# A minibinder against a Cytophagales arabinanase domain protein

The target is an extracellular endo-alpha-(1->5)-L-arabinanase C-terminal domain-containing protein from Cytophagales.

Target sequence: MKTILLFCSLIFGLIFTTKAQTSIDITGTWIVQVETDMGSGTPTFVLKQEGEKITGTYTGTFGTSEVTGTLKGEVLHLEISIDGNTLRYDGTASATELKGKVDLAGMATGTFVGKKK

Starting minibinder: SLSEEEIRARMKEYLHKAVGFFREGKHAESEQARQEFIEILEKQPPEIGKKYADQFYSALRYFKAAQQNQ

Modelled complex:
Amino acid sequence: MKTILLFCSLIFGLIFTTKAQTSIDITGTWIVQVETDMGSGTPTFVLKQEGEKITGTYTGTFGTSEVTGTLKGEVLHLEISIDGNTLRYDGTASATELKGKVDLAGMATGTFVGKKK
Amino acid sequence: SLSEEEIRARMKEYLHKAVGFFREGKHAESEQARQEFIEILEKQPPEIGKKYADQFYSALRYFKAAQQNQ
């Protein structure tokens, strides 16, 4: 009787602890509002998260480009390269919101707020 | 020749001028701002000049298409 109960407890404990380390999964489609000193836009990001690594696509007024980045805890970094210009998004993420600051190739700066589609 | 940091500062200055004039409908002044920056690049080593010309044209196209206001 006692021995059977102990085995069940150990199994459940292991299952619950292994995946709780990653607090946020941002895989999905995001509609991102960008406001800068040079204008505004609403690009779409299709993101895939594999551990701390972020990959995906950016789609905006000029077309589609690759997105790369990291999510370390809540700290988000995304980069897009467009014709040698690097766009940098730095901020925070939750399951439903991305937000922070953007630097568009050193030529414009501003903020972004993204919502999961 | 200019440092890349100085070239980037000049690129930002001329980008803001060219886009600003374009949004005001001052197309001749916008074109003049573009040409003045290209002349600065023509004085740089050819590889540097081409690198920043490509970046500038791409940024100019992007920001001309961006919404300034509603």

Every structure and every change in binding described here is predicted by computer, not measured.

## Around target Met38 and Met107

The first mutant, p.Phe63Met in the binder's third helix, is predicted to bind worse than the starting design, which stays the parent. Phe63 rests against target Met38, Leu104 and Ala108. Methionine loses Ala108, and binder Leu15 loses touch with target Met38. A flexible chain probably fills this hydrophobic patch less well than a flat ring.

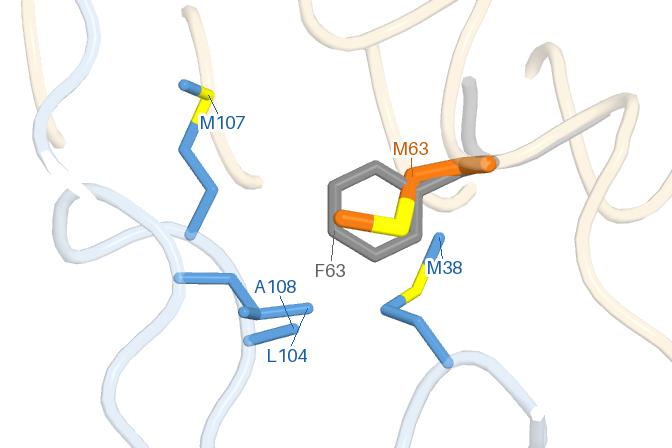
The p.Phe63Met swap, old side chain gray and new orange, with target Met38, Leu104, Met107 and Ala108 in blue. Dashes in these pictures mark polar contacts in a single prediction; the discussion ignores those that don't recur across predictions.

With p.Arg23Tyr, in the first helix, the modelled interaction gets weaker. Arginine donates a hydrogen bond to the backbone of target Met38, whereas tyrosine finds no lasting partner. The missing bond is the likely cost.

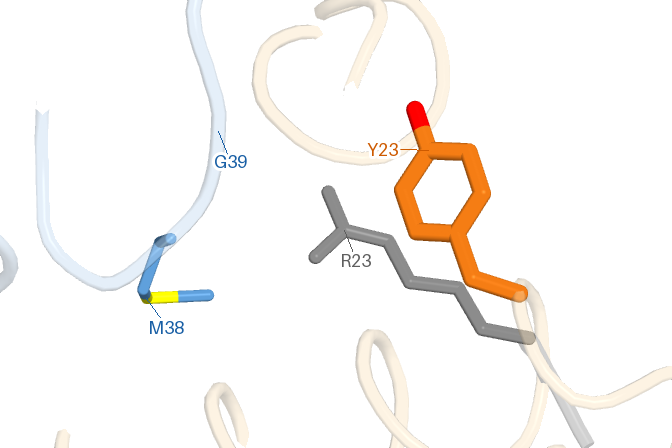
The p.Arg23Tyr swap beside target Met38 and Gly39.

For p.Ser58Met + p.Phe63Tyr, both in the third helix, predicted binding is greatly reduced. The parent's Ser58 touches and hydrogen-bonds to target Asp83. Methionine cannot donate that bond, and tyrosine brings a hydroxyl to the hydrophobic patch, but the mutant cannot be placed reliably on the target and neither swap can be singled out.

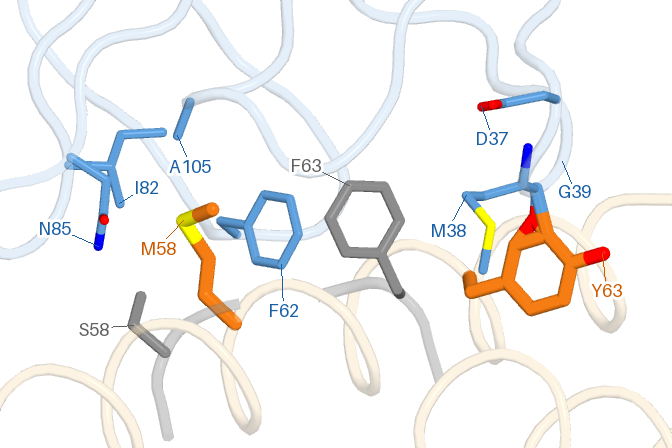
The p.Ser58Met + p.Phe63Tyr pair, with target residues including Met38, Phe62, Ile82 and Asn85.

The first-helix mutant p.Leu15Met is expected to be a stronger binder and becomes the parent. Leucine touches target Met38 and Met107, methionine only Met107. Binder Phe63 now reaches target Met107 too, while binder Arg61 loses its salt bridge to target Asp83. Better nesting around that target methionine may outweigh the losses, though the contacts alone do not settle it.

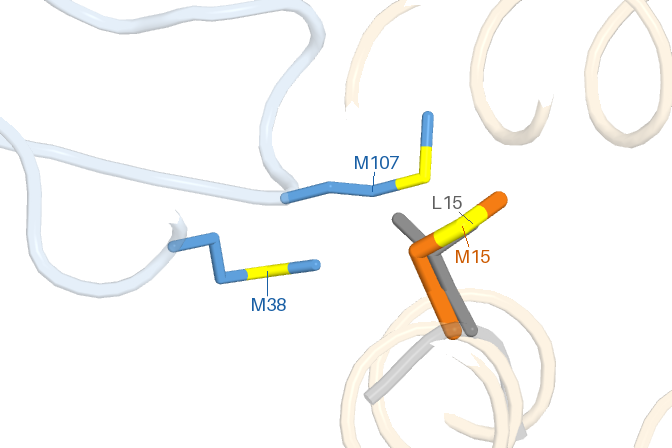
The p.Leu15Met swap with target Met38 and Met107.

On this parent, p.Phe63Tyr alone reduces predicted binding. Tyrosine keeps target Met38, Met107 and Ala108 but trades packing against Leu104 for a hydrogen bond to its backbone. Binder Arg23 gains a bond to the backbone of target Asp37, yet binder Gln55 and Ala59 lose their packing with target Asn85 and Met107, respectively. The new bonds apparently do not repay the looser fit.

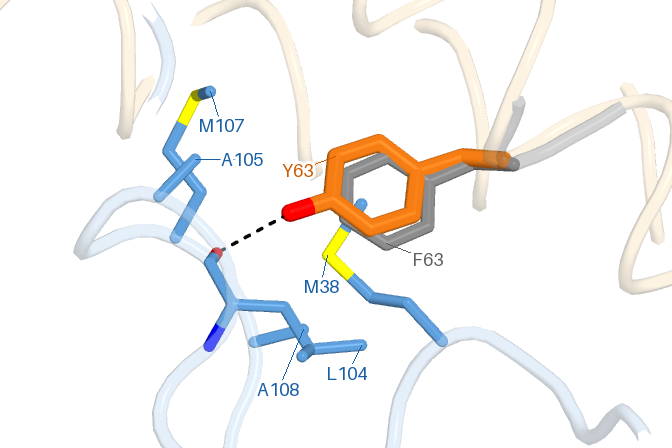
The p.Phe63Tyr swap among target Met38, Leu104, Ala105, Met107 and Ala108.

Back in the first helix, p.Val19Phe is predicted to bind worse. Either side chain meets target Met38, so the differences lie elsewhere: binder Tyr62 leaves target Leu104, and binder Gln55 gains a hydrogen bond to the backbone of target Gly84. The larger ring may shift how the third helix sits.

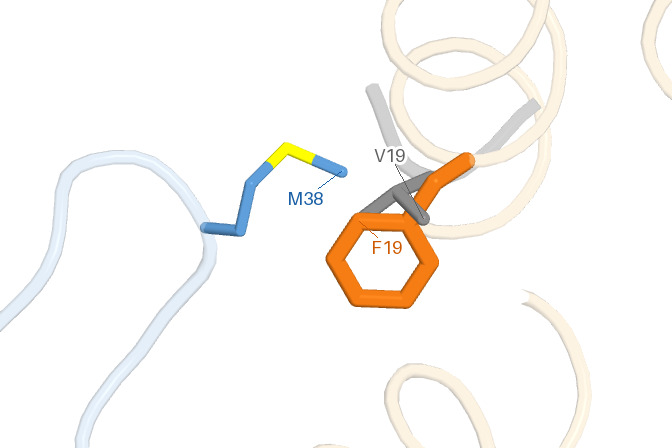
The p.Val19Phe swap next to target Met38.

The third-helix pair p.Phe63Tyr + p.Asn69Trp makes the modelled interaction much weaker. In the parent, Asn69 only grazes target Ser40; the mutant has no dependable bound arrangement to inspect. Since tyrosine alone costs less, tryptophan seems to add harm, at least in its company.

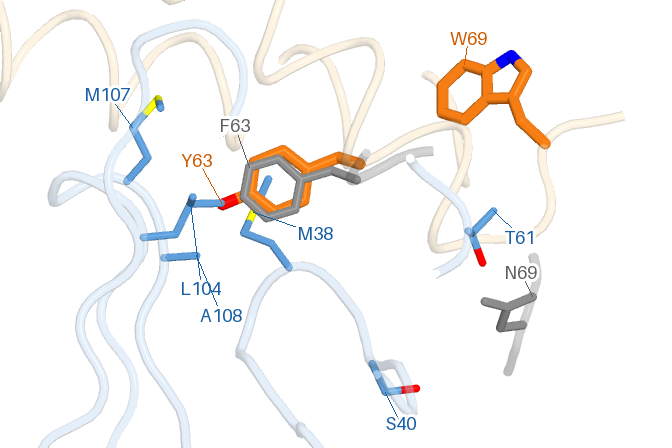
The p.Phe63Tyr + p.Asn69Trp pair, with target residues including Met38, Ser40, Thr61 and Leu104.

With p.Phe63Val, the design is expected to be a far weaker binder. Its position on the target becomes uncertain. A short, branched valine presumably cannot span target Met38, Leu104, Met107 and Ala108 as phenylalanine does.

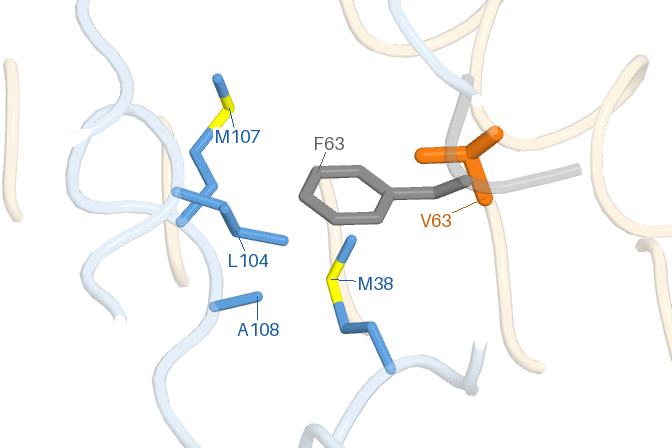
The p.Phe63Val swap with target Met38, Leu104, Met107 and Ala108.

The p.Phe63Trp mutant is predicted to bind far worse. Tryptophan retains target Met38, Leu104 and Ala108 but misses Met107, and packing is lost between binder Gln55 and target Asn85 and between binder Tyr62 and target Leu104. The indole looks too bulky to fit without disturbing its neighbours.

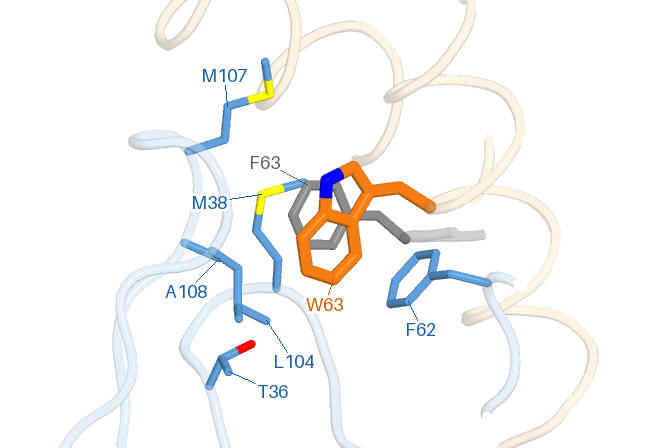
The p.Phe63Trp swap, with target residues including Met38, Leu104, Met107 and Ala108.

Combining the first and third helices in p.Lys12Glu + p.Phe63Leu sharply reduces predicted binding. The parent's Lys12 lies against target Met107. Glutamate shortens that side chain and reverses its charge, while leucine removes the aromatic ring at 63. Either could matter, and there is no trustworthy model of this complex to separate them.

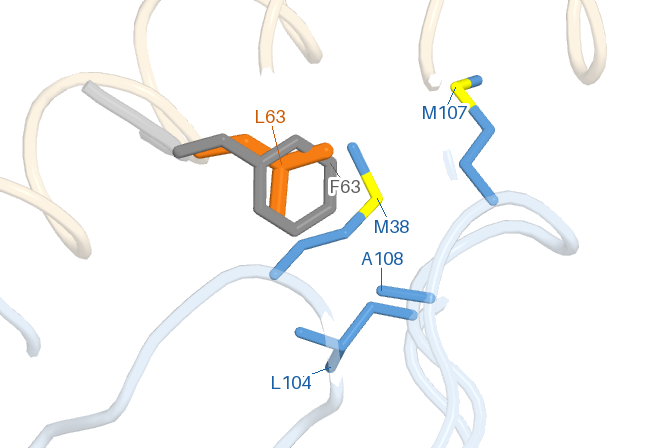
The p.Phe63Leu swap with target Met38, Leu104, Met107 and Ala108.

The modelled interaction for p.Lys12Met + p.His16Gly, a turn apart in the first helix, is much weaker. Met12 preserves the contact with target Met107. Glycine, however, gives up both the packing of His16 against target Met38 and its hydrogen bond to the backbone of target Met107, and it also tends to destabilize helices. Those losses are plausible causes, but the two swaps are not tested apart.

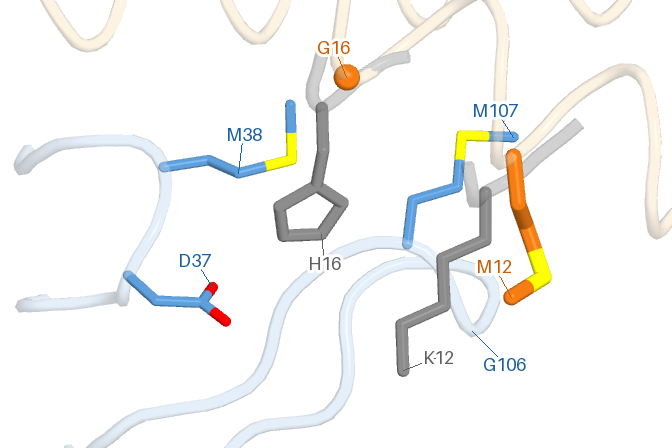
The p.Lys12Met + p.His16Gly pair with target Asp37, Met38, Gly106 and Met107.

With p.His16Tyr, predicted binding is essentially unchanged, and the parent keeps histidine. Tyrosine reproduces the packing against target Met38 and the bond to the backbone of target Met107, which suggests that either polar ring can do this job. Its additional hydrogen bond to target Asp37 brings no evident benefit.

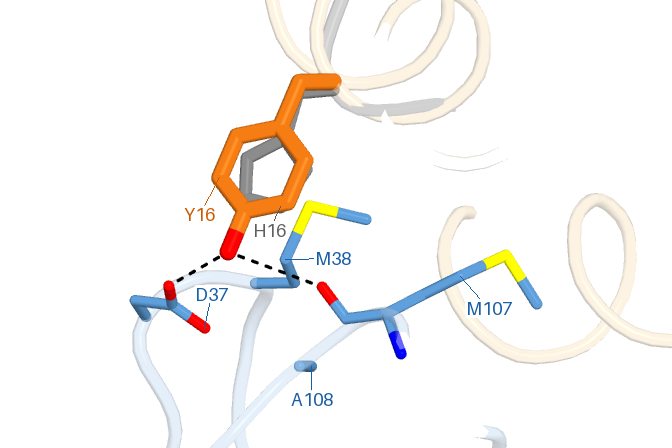
The p.His16Tyr swap beside target Asp37, Met38, Met107 and Ala108.

## The third helix along target Asp83 to Leu87

The p.Ala59Leu mutant is predicted to bind about as well as the parent and is not carried forward. Alanine touches target Met107; leucine instead reaches target Asn85 and Ala105, and binder Met15 also loses its contact with Met107. The gains and losses seem to cancel.

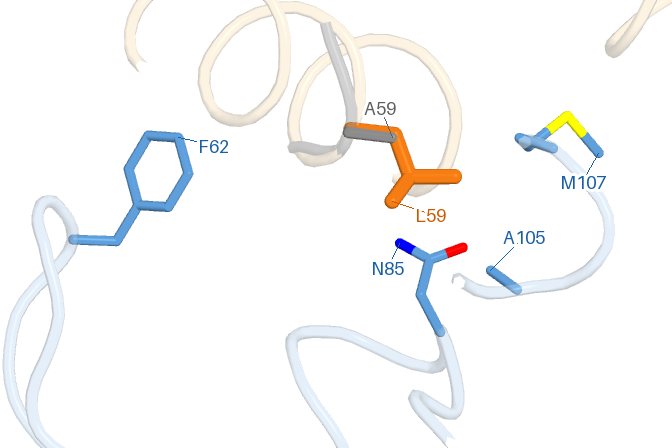
The p.Ala59Leu swap with target Phe62, Asn85, Ala105 and Met107.

For p.Leu2Met + p.Asp54His, predicted binding is improved, and both swaps enter the parent. Position 2, in the binder's N-terminal loop, makes no persistent target contact with either side chain. Nor does Asp54 in the third helix, but His54 leans against target Asp83 and hydrogen-bonds to it. Replacing a like charge with a donor near that carboxylate is a reasonable explanation, although no mutant isolates it.

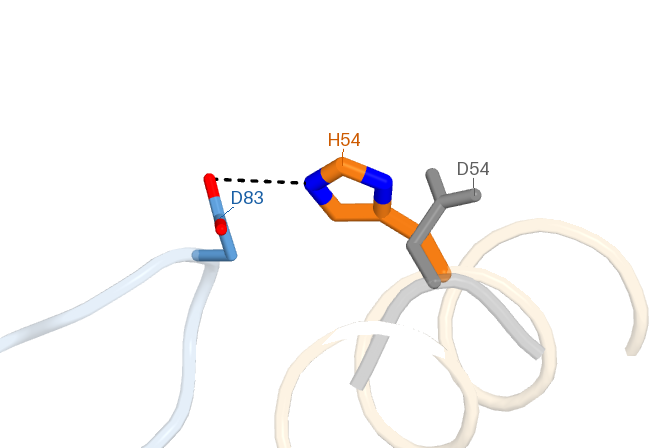
The p.Asp54His swap next to target Asp83.

Next, p.Ala59Met strengthens the modelled interaction and is kept. Methionine holds on to target Met107 while extending to Asn85, Leu87 and Ala105. Binder Tyr62 also gains target Leu87, and binder Ala66 forms a main-chain hydrogen bond with target Ser40. An unbranched chain can probably thread across this surface without the trade that leucine makes, though leucine is tested on an earlier parent.

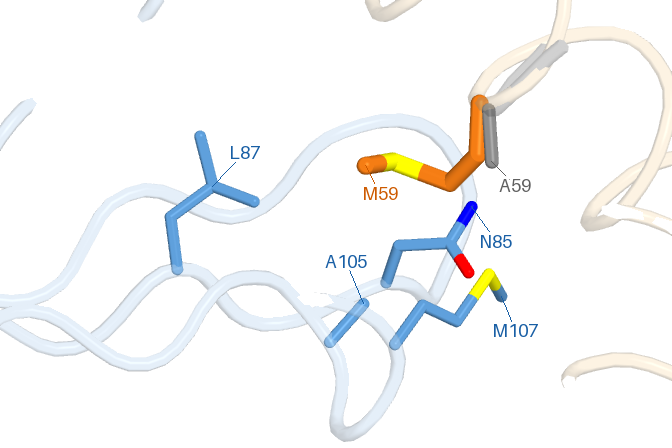
The p.Ala59Met swap among target Asn85, Leu87, Ala105 and Met107.

## The target loop from Met38 to Ser40

The first-helix mutant p.Val19Asp is expected to be a much weaker binder. Aspartate still touches target Met38, but puts a charge against a hydrophobic side chain, which is probably costly. Binder Ala66 loses its packing with target Gly39 and its bond to Ser40, and binder Gln67 loses its bond to the backbone of target Met38. A bond from binder Arg23 to that backbone and a contact between binder Asn69 and target Thr61 evidently do not compensate.

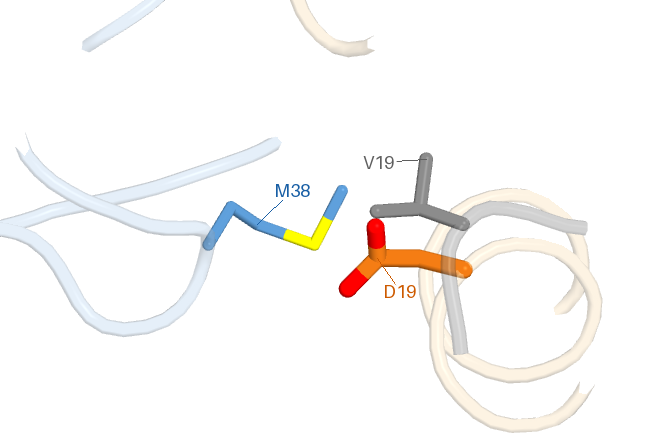
The p.Val19Asp swap beside target Met38.

## The whole interface

The best design carries p.Leu2Met + p.Leu15Met + p.Asp54His + p.Ala59Met. It is predicted to bind far better than the starting design, and its interface is modelled with confidence.

Final sequence: SMSEEEIRARMKEYMHKAVGFFREGKHAESEQARQEFIEILEKQPPEIGKKYAHQFYSMLRYFKAAQQNQ

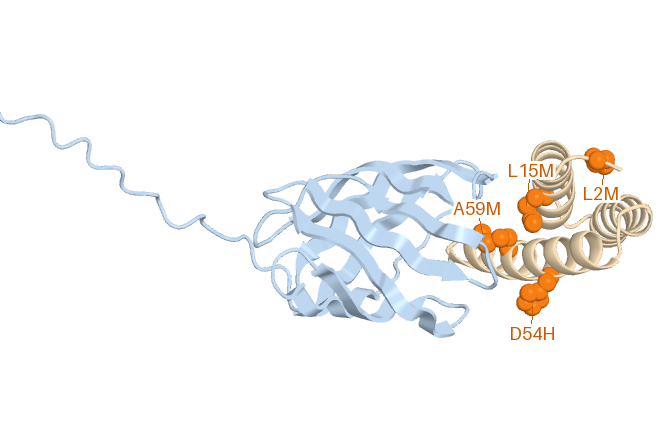
The final complex, target pale blue and binder pale orange, with side chains that differ from the start as orange spheres.

The predictions favor a binder that fits closely around target Met38 and Met107. Binder Phe63 touches both, along with target Leu104 and Ala108, and outperforms every replacement tried. Binder Met11, Lys12, Met15 and Met59 gather around target Met107, with methionine preferred over leucine at 15 and over alanine at 59. Facing target Met38, binder position 19 does best with compact, nonpolar valine, and position 16 suits histidine or tyrosine, rings that can pack there while bonding to the backbone of target Met107.

Around this core, the models favor hydrogen-bond donors facing target Asp83, here binder His54 and Ser58. Binder Gln55 engages target Gly84 and Asn85, and binder Tyr62 bonds to target Tyr58 while lying against Ile82, Leu87 and Leu104. Binder Ala66, Gln67 and Asn69 follow the target loop from Met38 to Gly41. Arginine is preferred to tyrosine at binder position 23, although its early bond is absent from the final interface.

The predictions argue against resizing binder Phe63 or adding a hydroxyl to it, and against bulk or negative charge at 19. Less directly, since the evidence comes from paired swaps, they argue against removing the donors at 16 and 58 or placing tryptophan at 69. Extra hydrogen bonds alone are no guarantee of better predicted binding, especially when hydrophobic packing is lost along the way.